Researcher: The target is a bacterial DUF2132 domain-containing protein, possibly just one domain of it: MRVQSLNGVTLESLLTRLVDHYGWHELGRRIDINCFRSDPSVKSSLKFLRRTPWARAEVEALFLETEFPG

The starting design is an 84-residue minibinder: MEIEAFILNDPDPDGPTGDSIVFRIKEKGKPGGILYYDKKEKVYHFYFLAKRFSKEERKEYFKVLKEIVEELLKGKKVIYHILQ

A model of the two together, with the target as the first chain:
């Protein structure tokens, strides 16, 4: 098994890219957490994700599954 | 079976966890599990992402990932979770 760093990819940056790609509505549909649906923002979502590991795991998993356009 | 590991950073020094390690099952192209360290409780948490896999795949992949995590952490406390 080889470990790879995603070279500067942070929780904030991956969340921002997900929001840019899907939008809040589609993100809220794919991941069932209230902060993506009720007055959503990157700041409030980061606060929740940092305290809620299961939610952070879902978000990070979605990031790695997403095929971002070039 | 080949497992890839990715480190994702959270450089918030006041945050309860910090960086994570995501384990991807290469043959499926899907993340299978995510490992976090809880700074306050001083314990690792591993989350198995079960809903992405069939029942037969879940049994095999969780066993493999658990073995990897146990070898990586060698006697440290790990709490295992299944996310469905």
């Amino acid at each position: 098994m080889r470990v790879q760093s995603l070279n500067g990819v942070t929780l904030e940056s991956l969340l921002t890219r997900l929001v840019d790609h899907y939008g809040w509505h589609e993100l809220g549909r794919r991941i069932d957490i209230n902060c993506f649906r009720s007055d959503p923002s990157v700041k409030s979502s980061l606060k929740f994700l940092r305290r809620t590991p299961w939610a952070r795991a879902e978000v990070e998993a979605l990031f790695l599954e997403t095929e971002f356009p070039g | 079976m080949e497992i890839e590991a990715f480190i994702l950073n959270d450089p918030d020094p006041d945050g309860p966890t910090g960086d994570s390690i995501v384990f991807r099952i290469k043959e499926k192209g899907k993340p299978g599990g995510i490992l976090y360290y809880d700074k306050k409780e001083k314990v690792y948490h591993f989350y198995f992402l079960a809903k992405r896999f069939s029942k037969e795949e879940r049994k095999e992949y969780f066993k493999v990932l658990k073995e990897i995590v146990e070898e990586l952490l060698k006697g440290k406390k790990v709490i295992y979770h299944i996310l469905q």

How does it sit on the target?

Modeller: All the structures and binding effects here are inferred by computation, not observed. The binder's first strand pairs backbone to backbone with the target's N-terminal stretch, from Arg2 to Leu6. The loop after that strand brings binder Asp10 and Asp12 up to target Arg50. Further along the sheet, binder Ser20 and Tyr36 hydrogen-bond to target Glu60, and their neighbours cover the helical surface from target Pro53 to Glu65.

Researcher: What's the predicted binding outcome of the binder edit Pro11Asp?

Modeller: No meaningful shift. Like the proline, the aspartate in this loop rests on target Thr10. It adds a salt bridge to target Arg50 but also lies near target Glu12, so attraction and repulsion may cancel.

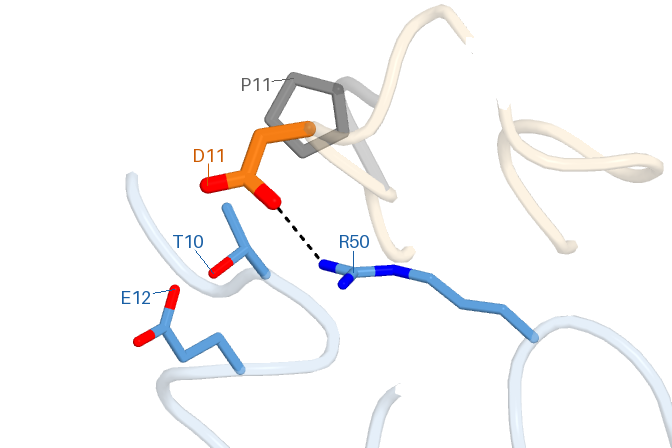
Pro11Asp, with the old side chain in gray, the new one in orange, and target Thr10, Glu12 and Arg50 in blue. Each close-up shows one of several predicted models, with close polar atoms joined by dashes; a bond that most other predictions lack is treated as absent in the text.

Researcher: Does Leu8Phe strengthen predicted binding?

Modeller: No, it stays about the same. In the first strand, the ring keeps leucine's contacts with target Leu6, Val9, Leu14 and Glu60 and extends to Phe63 and Leu64. Binder Tyr36 and Tyr47 lose some packing, which may offset the gain.

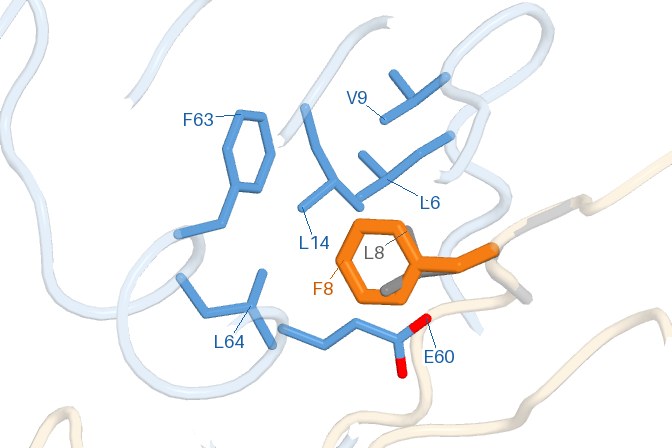
Leu8Phe among target Leu6, Val9, Leu14, Glu60, Phe63 and Leu64.

Researcher: Is the Ser20Tyr variant a stronger binder than the best design so far?

Modeller: No, it is predicted to be weaker. The small serine in the second strand hydrogen-bonds to target Glu60, whereas tyrosine only leans against target Arg56 and Glu60. Binder Asn9 and Asp10 also lose their hold on target Leu11, suggesting that the bulk disturbs the neighbouring loop.

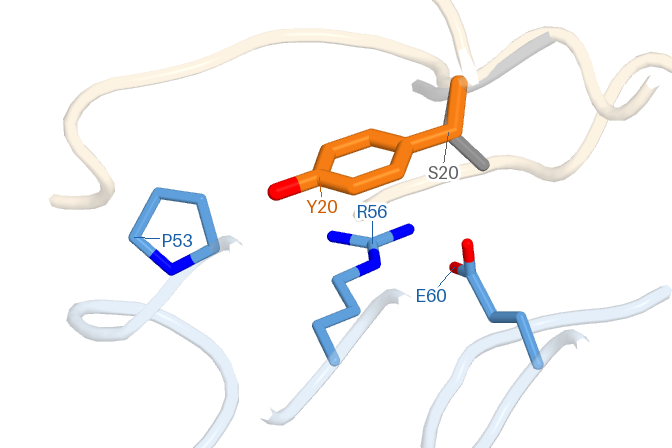
Ser20Tyr beside target Pro53, Arg56 and Glu60.

Researcher: What does Phe23Leu do to binding?

Modeller: The prediction hardly moves. This second-strand position largely lets go of target Met1, but binder Leu72 now meets the methionine and may compensate.

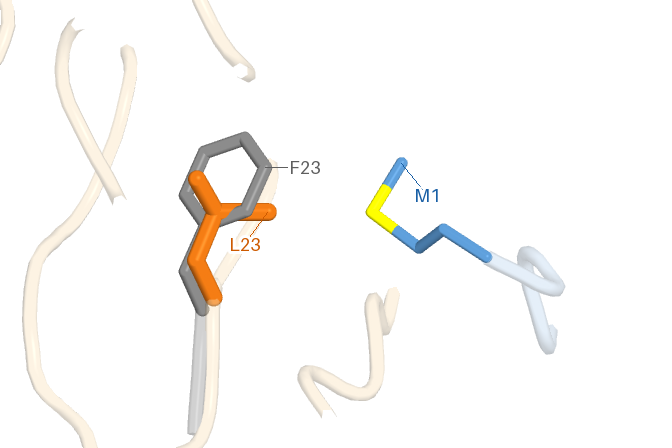
Phe23Leu next to target Met1.

Researcher: Does Gly18Asn strengthen binding?

Modeller: No, modelled binding stays about the same. This loop residue hydrogen-bonds to target Arg56 through its backbone, which asparagine can do too.

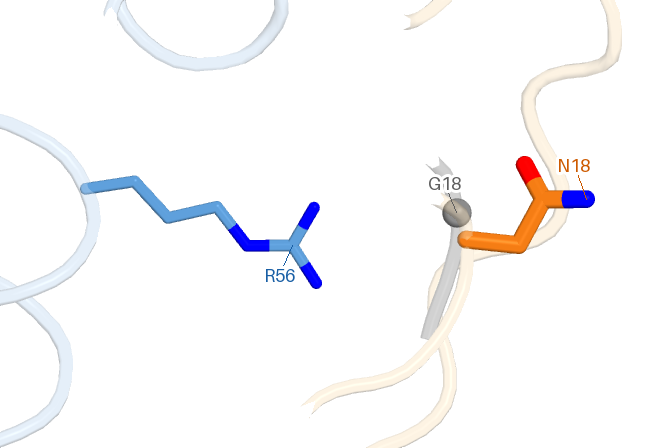
Gly18Asn with target Arg56.

Researcher: Is the Val22Phe variant predicted to bind more strongly?

Modeller: No, it is equivalent. Either side chain reaches from the second strand to target Leu64. The binder's loop gains contacts with target Arg50 and Arg51, while others with target Leu6 and Val9 are lost, possibly an even trade.

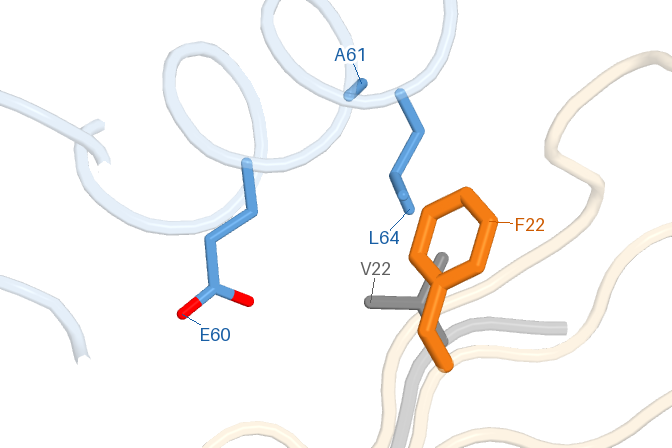
Val22Phe near target Glu60, Ala61 and Leu64.

Researcher: What's the outcome of Ala5Gln, Asn9Met, Gly18Asp and Arg52Asn together?

Modeller: A reduction in predicted binding. Binder positions 9 and 18 keep their backbone hydrogen bonds, but the strand pairing at binder positions 5 and 7 comes apart. Replacing the loop arginine also removes salt bridges to target Glu58 and Glu65. Either loss could matter, and no edit can be singled out.

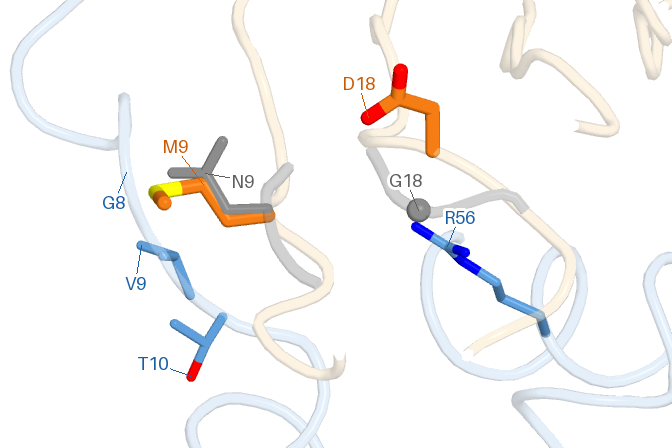
Asn9Met and Gly18Asp with target Gly8, Val9, Thr10 and Arg56.

Researcher: Does Pro31Val strengthen binding?

Modeller: Yes, predicted binding is far stronger, and this becomes the best design so far. In the third strand, valine keeps proline's contacts with target Ala61 and Glu65, adds target Leu64, and hydrogen-bonds to Glu65 through its backbone. Proline has no backbone NH to donate, so supplying one plausibly helps. Binder Phe6 and Arg24 also now engage target Leu64.

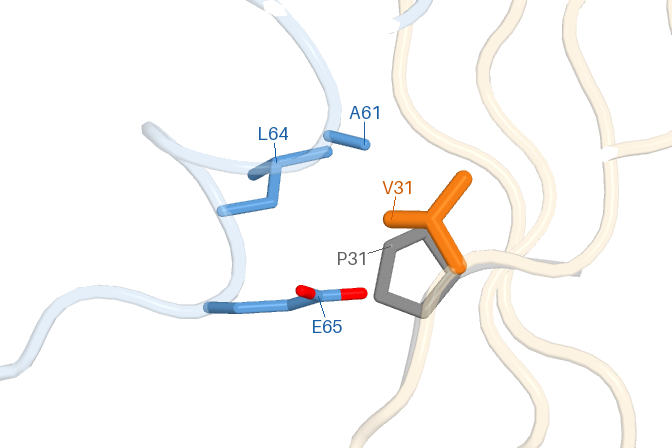
Pro31Val against target Ala61, Leu64 and Glu65.

Researcher: With Val31 in the binder, is the Leu8Phe variant stronger than the best design so far?

Modeller: No, it is predicted to be far weaker. The ring again reaches target Phe63 and Leu64, but binder Val31 loses its packing against target Glu65. Since the same edit is neutral alongside proline, the ring may interfere with the fit that valine makes on this helix.

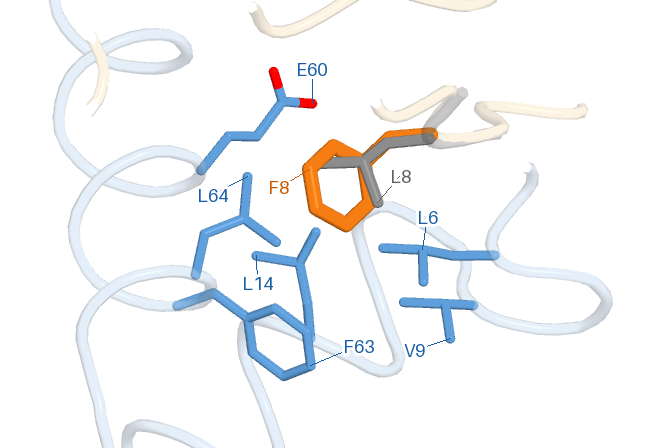
Leu8Phe in the Val31 binder, with target Leu6, Val9, Leu14, Glu60, Phe63 and Leu64.

Researcher: What's the binding outcome of Phe23Trp?

Modeller: No meaningful shift is predicted. Tryptophan lies against target Met1 as phenylalanine does. With leucine also tolerated, this spot seems indifferent to the size of its hydrophobic side chain.

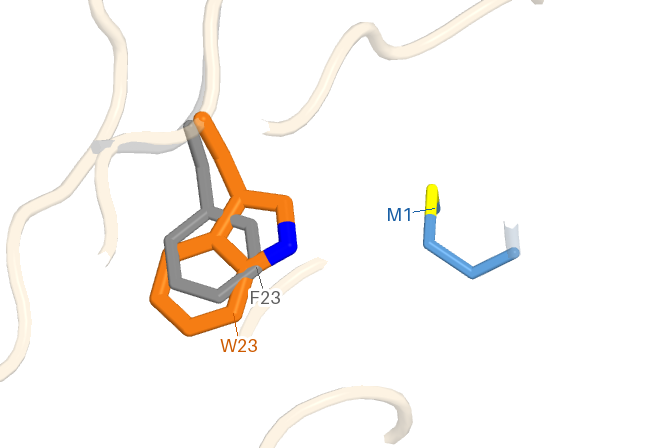
Phe23Trp next to target Met1.

Researcher: Does Asp10Tyr strengthen binding?

Modeller: Yes, computed binding improves, and the edit is carried forward. The aspartate's salt bridges to target Arg50 and Arg56 give way to a ring that lies against target Thr10, Leu11, Arg56 and Glu60 and hydrogen-bonds to Glu60. Binder Asn9 shifts its backbone pairing from target Val9 and Leu11 to Leu6. The new arrangement appears to outweigh the lost charge pairs.

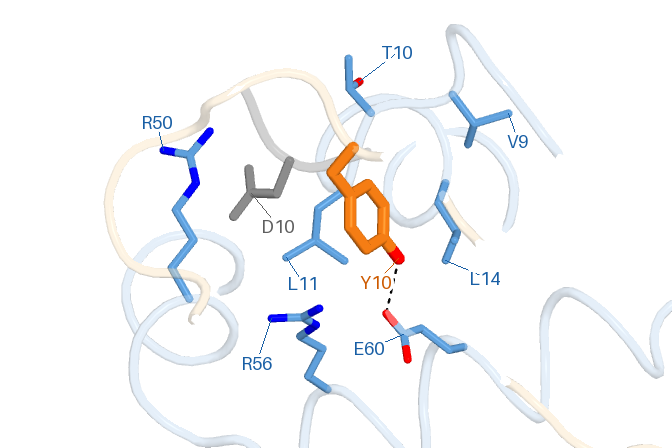
Asp10Tyr among target Thr10, Leu11, Arg50, Arg56 and Glu60.

Researcher: Is the Asn9Arg variant a stronger binder?

Modeller: No, it is equivalent in the predictions. A side-chain hydrogen bond to target Asn7 goes, while the backbone bond to target Leu6 stays. This loop position probably works mainly through its backbone.

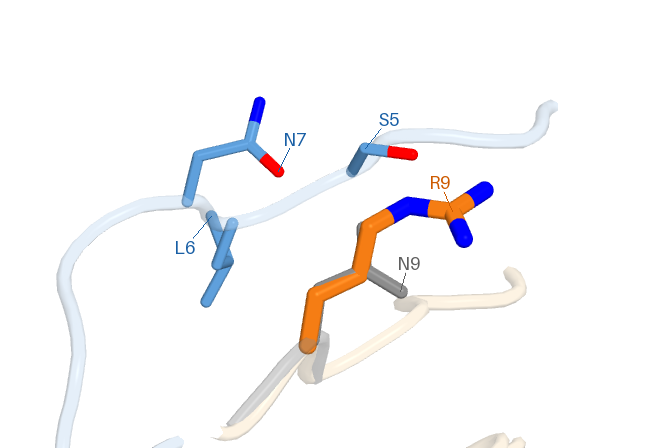
Asn9Arg alongside target Ser5, Leu6 and Asn7.

Researcher: What's the predicted effect of Ser20Leu on binding?

Modeller: A reduction. Serine here hydrogen-bonds to target Arg56 and Glu60, while leucine merely touches Glu60, and binder Gly18 loses its bond to Arg56. Together with the tyrosine result, this suggests that the charged patch suits a small polar side chain.

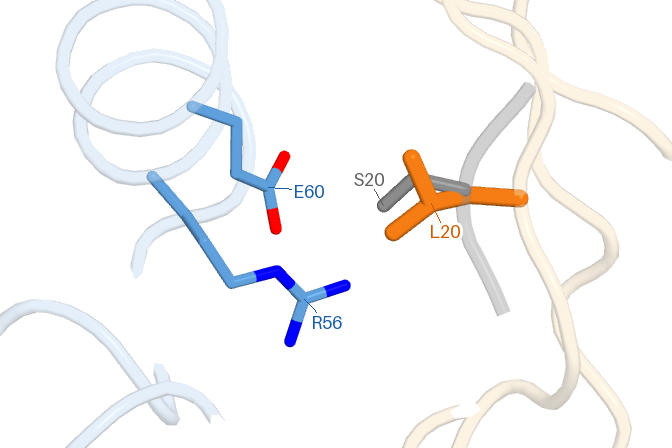
Ser20Leu beside target Arg56 and Glu60.

Researcher: Does Thr17Tyr strengthen binding?

Modeller: No, predicted binding stays about the same. The loop threonine only grazes target Arg56, and tyrosine settles on target Pro53, but the added contact brings no clear benefit.

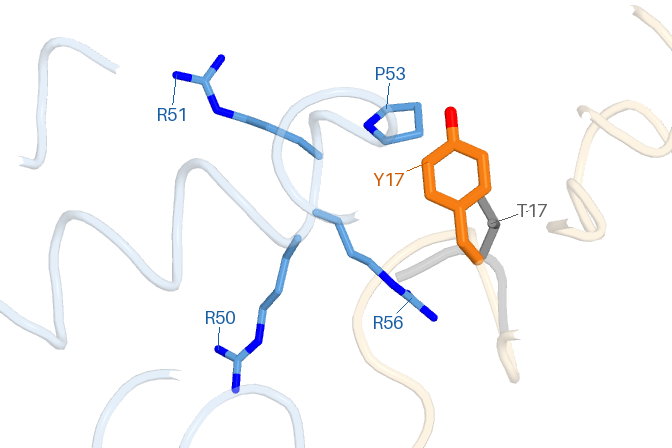
Thr17Tyr near target Arg50, Arg51, Pro53 and Arg56.

Researcher: Is a variant combining Ile7Gln, Tyr10Asp, Thr17Tyr and Ile34Val stronger than the best design so far?

Modeller: Yes, it is predicted to be stronger, and all four edits are kept. Binder Gln7 preserves the strand pairing but gives up isoleucine's packing against target Val3 and Ser5. The restored Asp10 trades the ring's contacts with target Thr10 and Glu60 for its salt bridges to Arg50 and Arg56. Binder Tyr17 rests on target Pro53, and binder Val34 holds target Ala57 as isoleucine does. The contacts don't explain the gain: as single edits, tyrosine beats aspartate at position 10 and is neutral at 17.

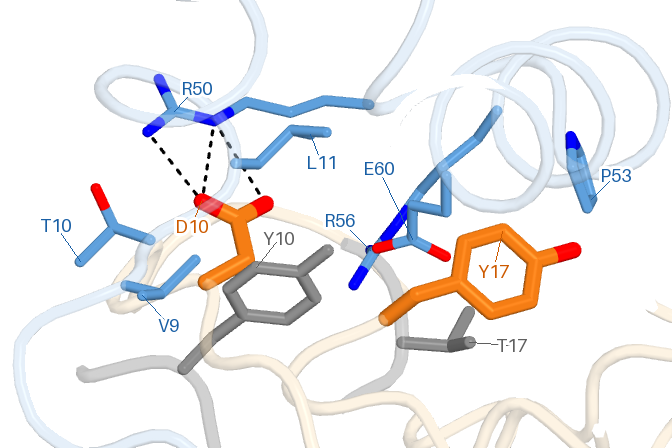
Tyr10Asp and Thr17Tyr with target Thr10, Leu11, Arg50, Pro53, Arg56 and Glu60.

Researcher: What's the outcome of Phe6Thr, Asn9Met, Val22Arg and Tyr36Gln together?

Modeller: A large reduction in predicted binding. Binder Gln36, in the third strand, keeps only target Pro53, losing tyrosine's other packing and its hydrogen bonds to target Ala57 and Glu60. Binder Thr6 no longer reaches target Gln4 or Leu64, and binder Met9 drops the backbone bond to target Val9. Binder Arg22 touches target Glu60 but puts a charge beside the hydrophobic Leu64. The missing aromatic rings are a plausible cause, though the edits aren't separated.

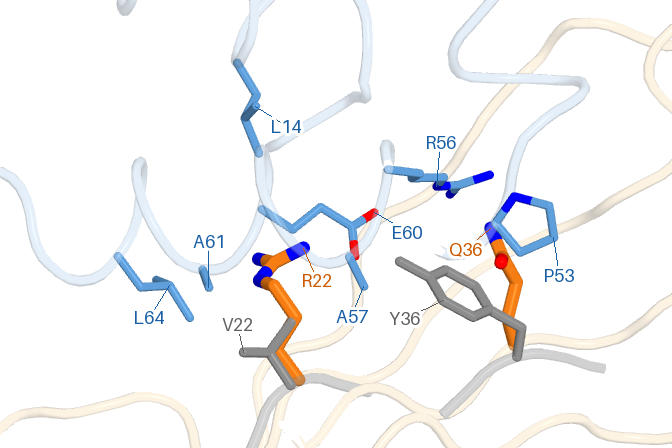
Tyr36Gln and Val22Arg facing target Pro53, Arg56, Ala57, Glu60 and Leu64.

Researcher: Does Lys30Glu strengthen binding?

Modeller: No, it is expected to stay about the same. Either residue at this third-strand position only brushes target Glu65, probably too loosely for the charge reversal to count.

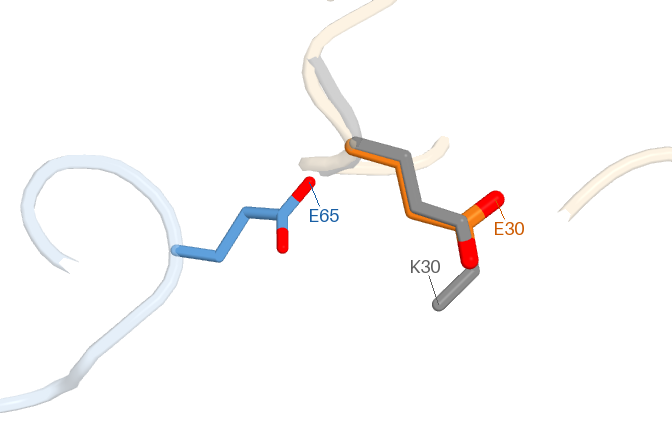
Lys30Glu near target Glu65.

Researcher: Is the variant with Asp12Glu, Arg24His, Tyr36Glu and Leu83His a stronger binder?

Modeller: No, it is modelled as weaker. Binder Glu12 lacks the salt bridge to target Arg50, and binder His24 loses the hydrogen bond to the backbone of target Leu64. Binder Glu36 replaces tyrosine's hydrogen bonds with a like charge near target Glu60. In the fifth strand, His83 gains a hydrogen bond to target Glu58, apparently too little to compensate. Any of the losses could contribute.

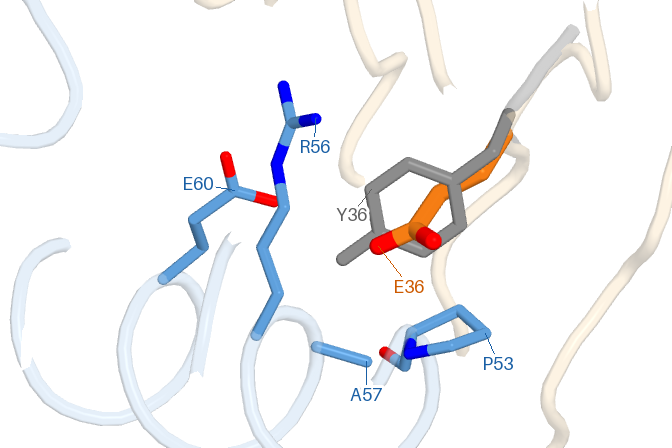
Tyr36Glu with target Pro53, Arg56, Ala57 and Glu60.

Researcher: What's the binding outcome of Phe6Tyr?

Modeller: No meaningful shift in the prediction. The first-strand ring still lies against target Gln4, Leu6 and Leu64, and the added hydroxyl finds no hydrogen-bond partner on the target.

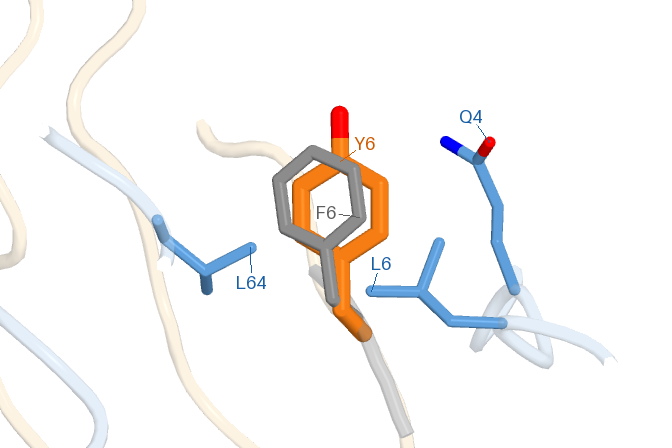
Phe6Tyr among target Gln4, Leu6 and Leu64.

Researcher: Which design is best overall?

Modeller: The one that differs from the start by Ile7Gln, Thr17Tyr, Pro31Val and Ile34Val. It is predicted to bind far better than the starting design, and its interface is modelled with confidence.

Its sequence is: MEIEAFQLNDPDPDGPYGDSIVFRIKEKGKVGGVLYYDKKEKVYHFYFLAKRFSKEERKEYFKVLKEIVEELLKGKKVIYHILQ

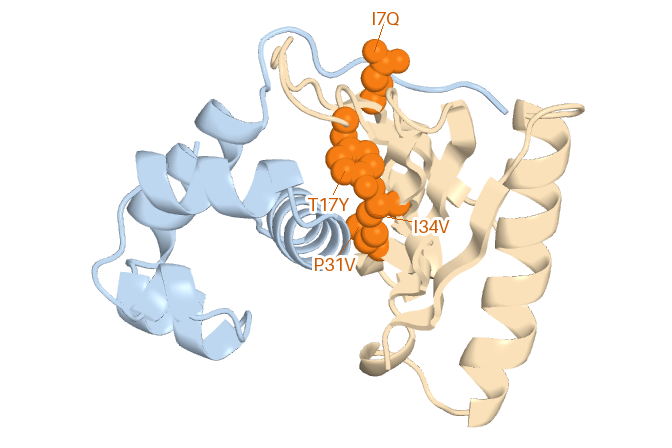
The final complex, with the target in pale blue, the binder in pale orange, and the side chains that differ from the start as orange spheres.

Researcher: So what does this target want from a binder?

Modeller: The predictions favor a strand and loop, binder positions 5 to 9, whose backbone pairs with the target's N-terminal stretch. An aromatic ring at position 6 and leucine at 8 cover the hydrophobic surface around target Leu6. Binder position 10 can use either aspartate for the target's arginines or tyrosine for packing, depending on the rest of the design.

On the target's helical face, they favor valine over proline at binder position 31, the clearest single gain, probably because it offers both hydrophobic contact and a free backbone NH. Target Glu60 is best met by hydrogen-bond donors: a small serine at binder position 20 and tyrosine at 36, though the case for that tyrosine rests on combined edits.

They disfavor bulky residues at binder position 20 and phenylalanine at 8 once Val31 is present. Less certainly, they argue against disrupting the strand pairing, placing an acid beside target Glu60, or giving up the polar contacts of binder Asp12, Arg24 and Arg52. Touching more of the target does not by itself improve predicted binding.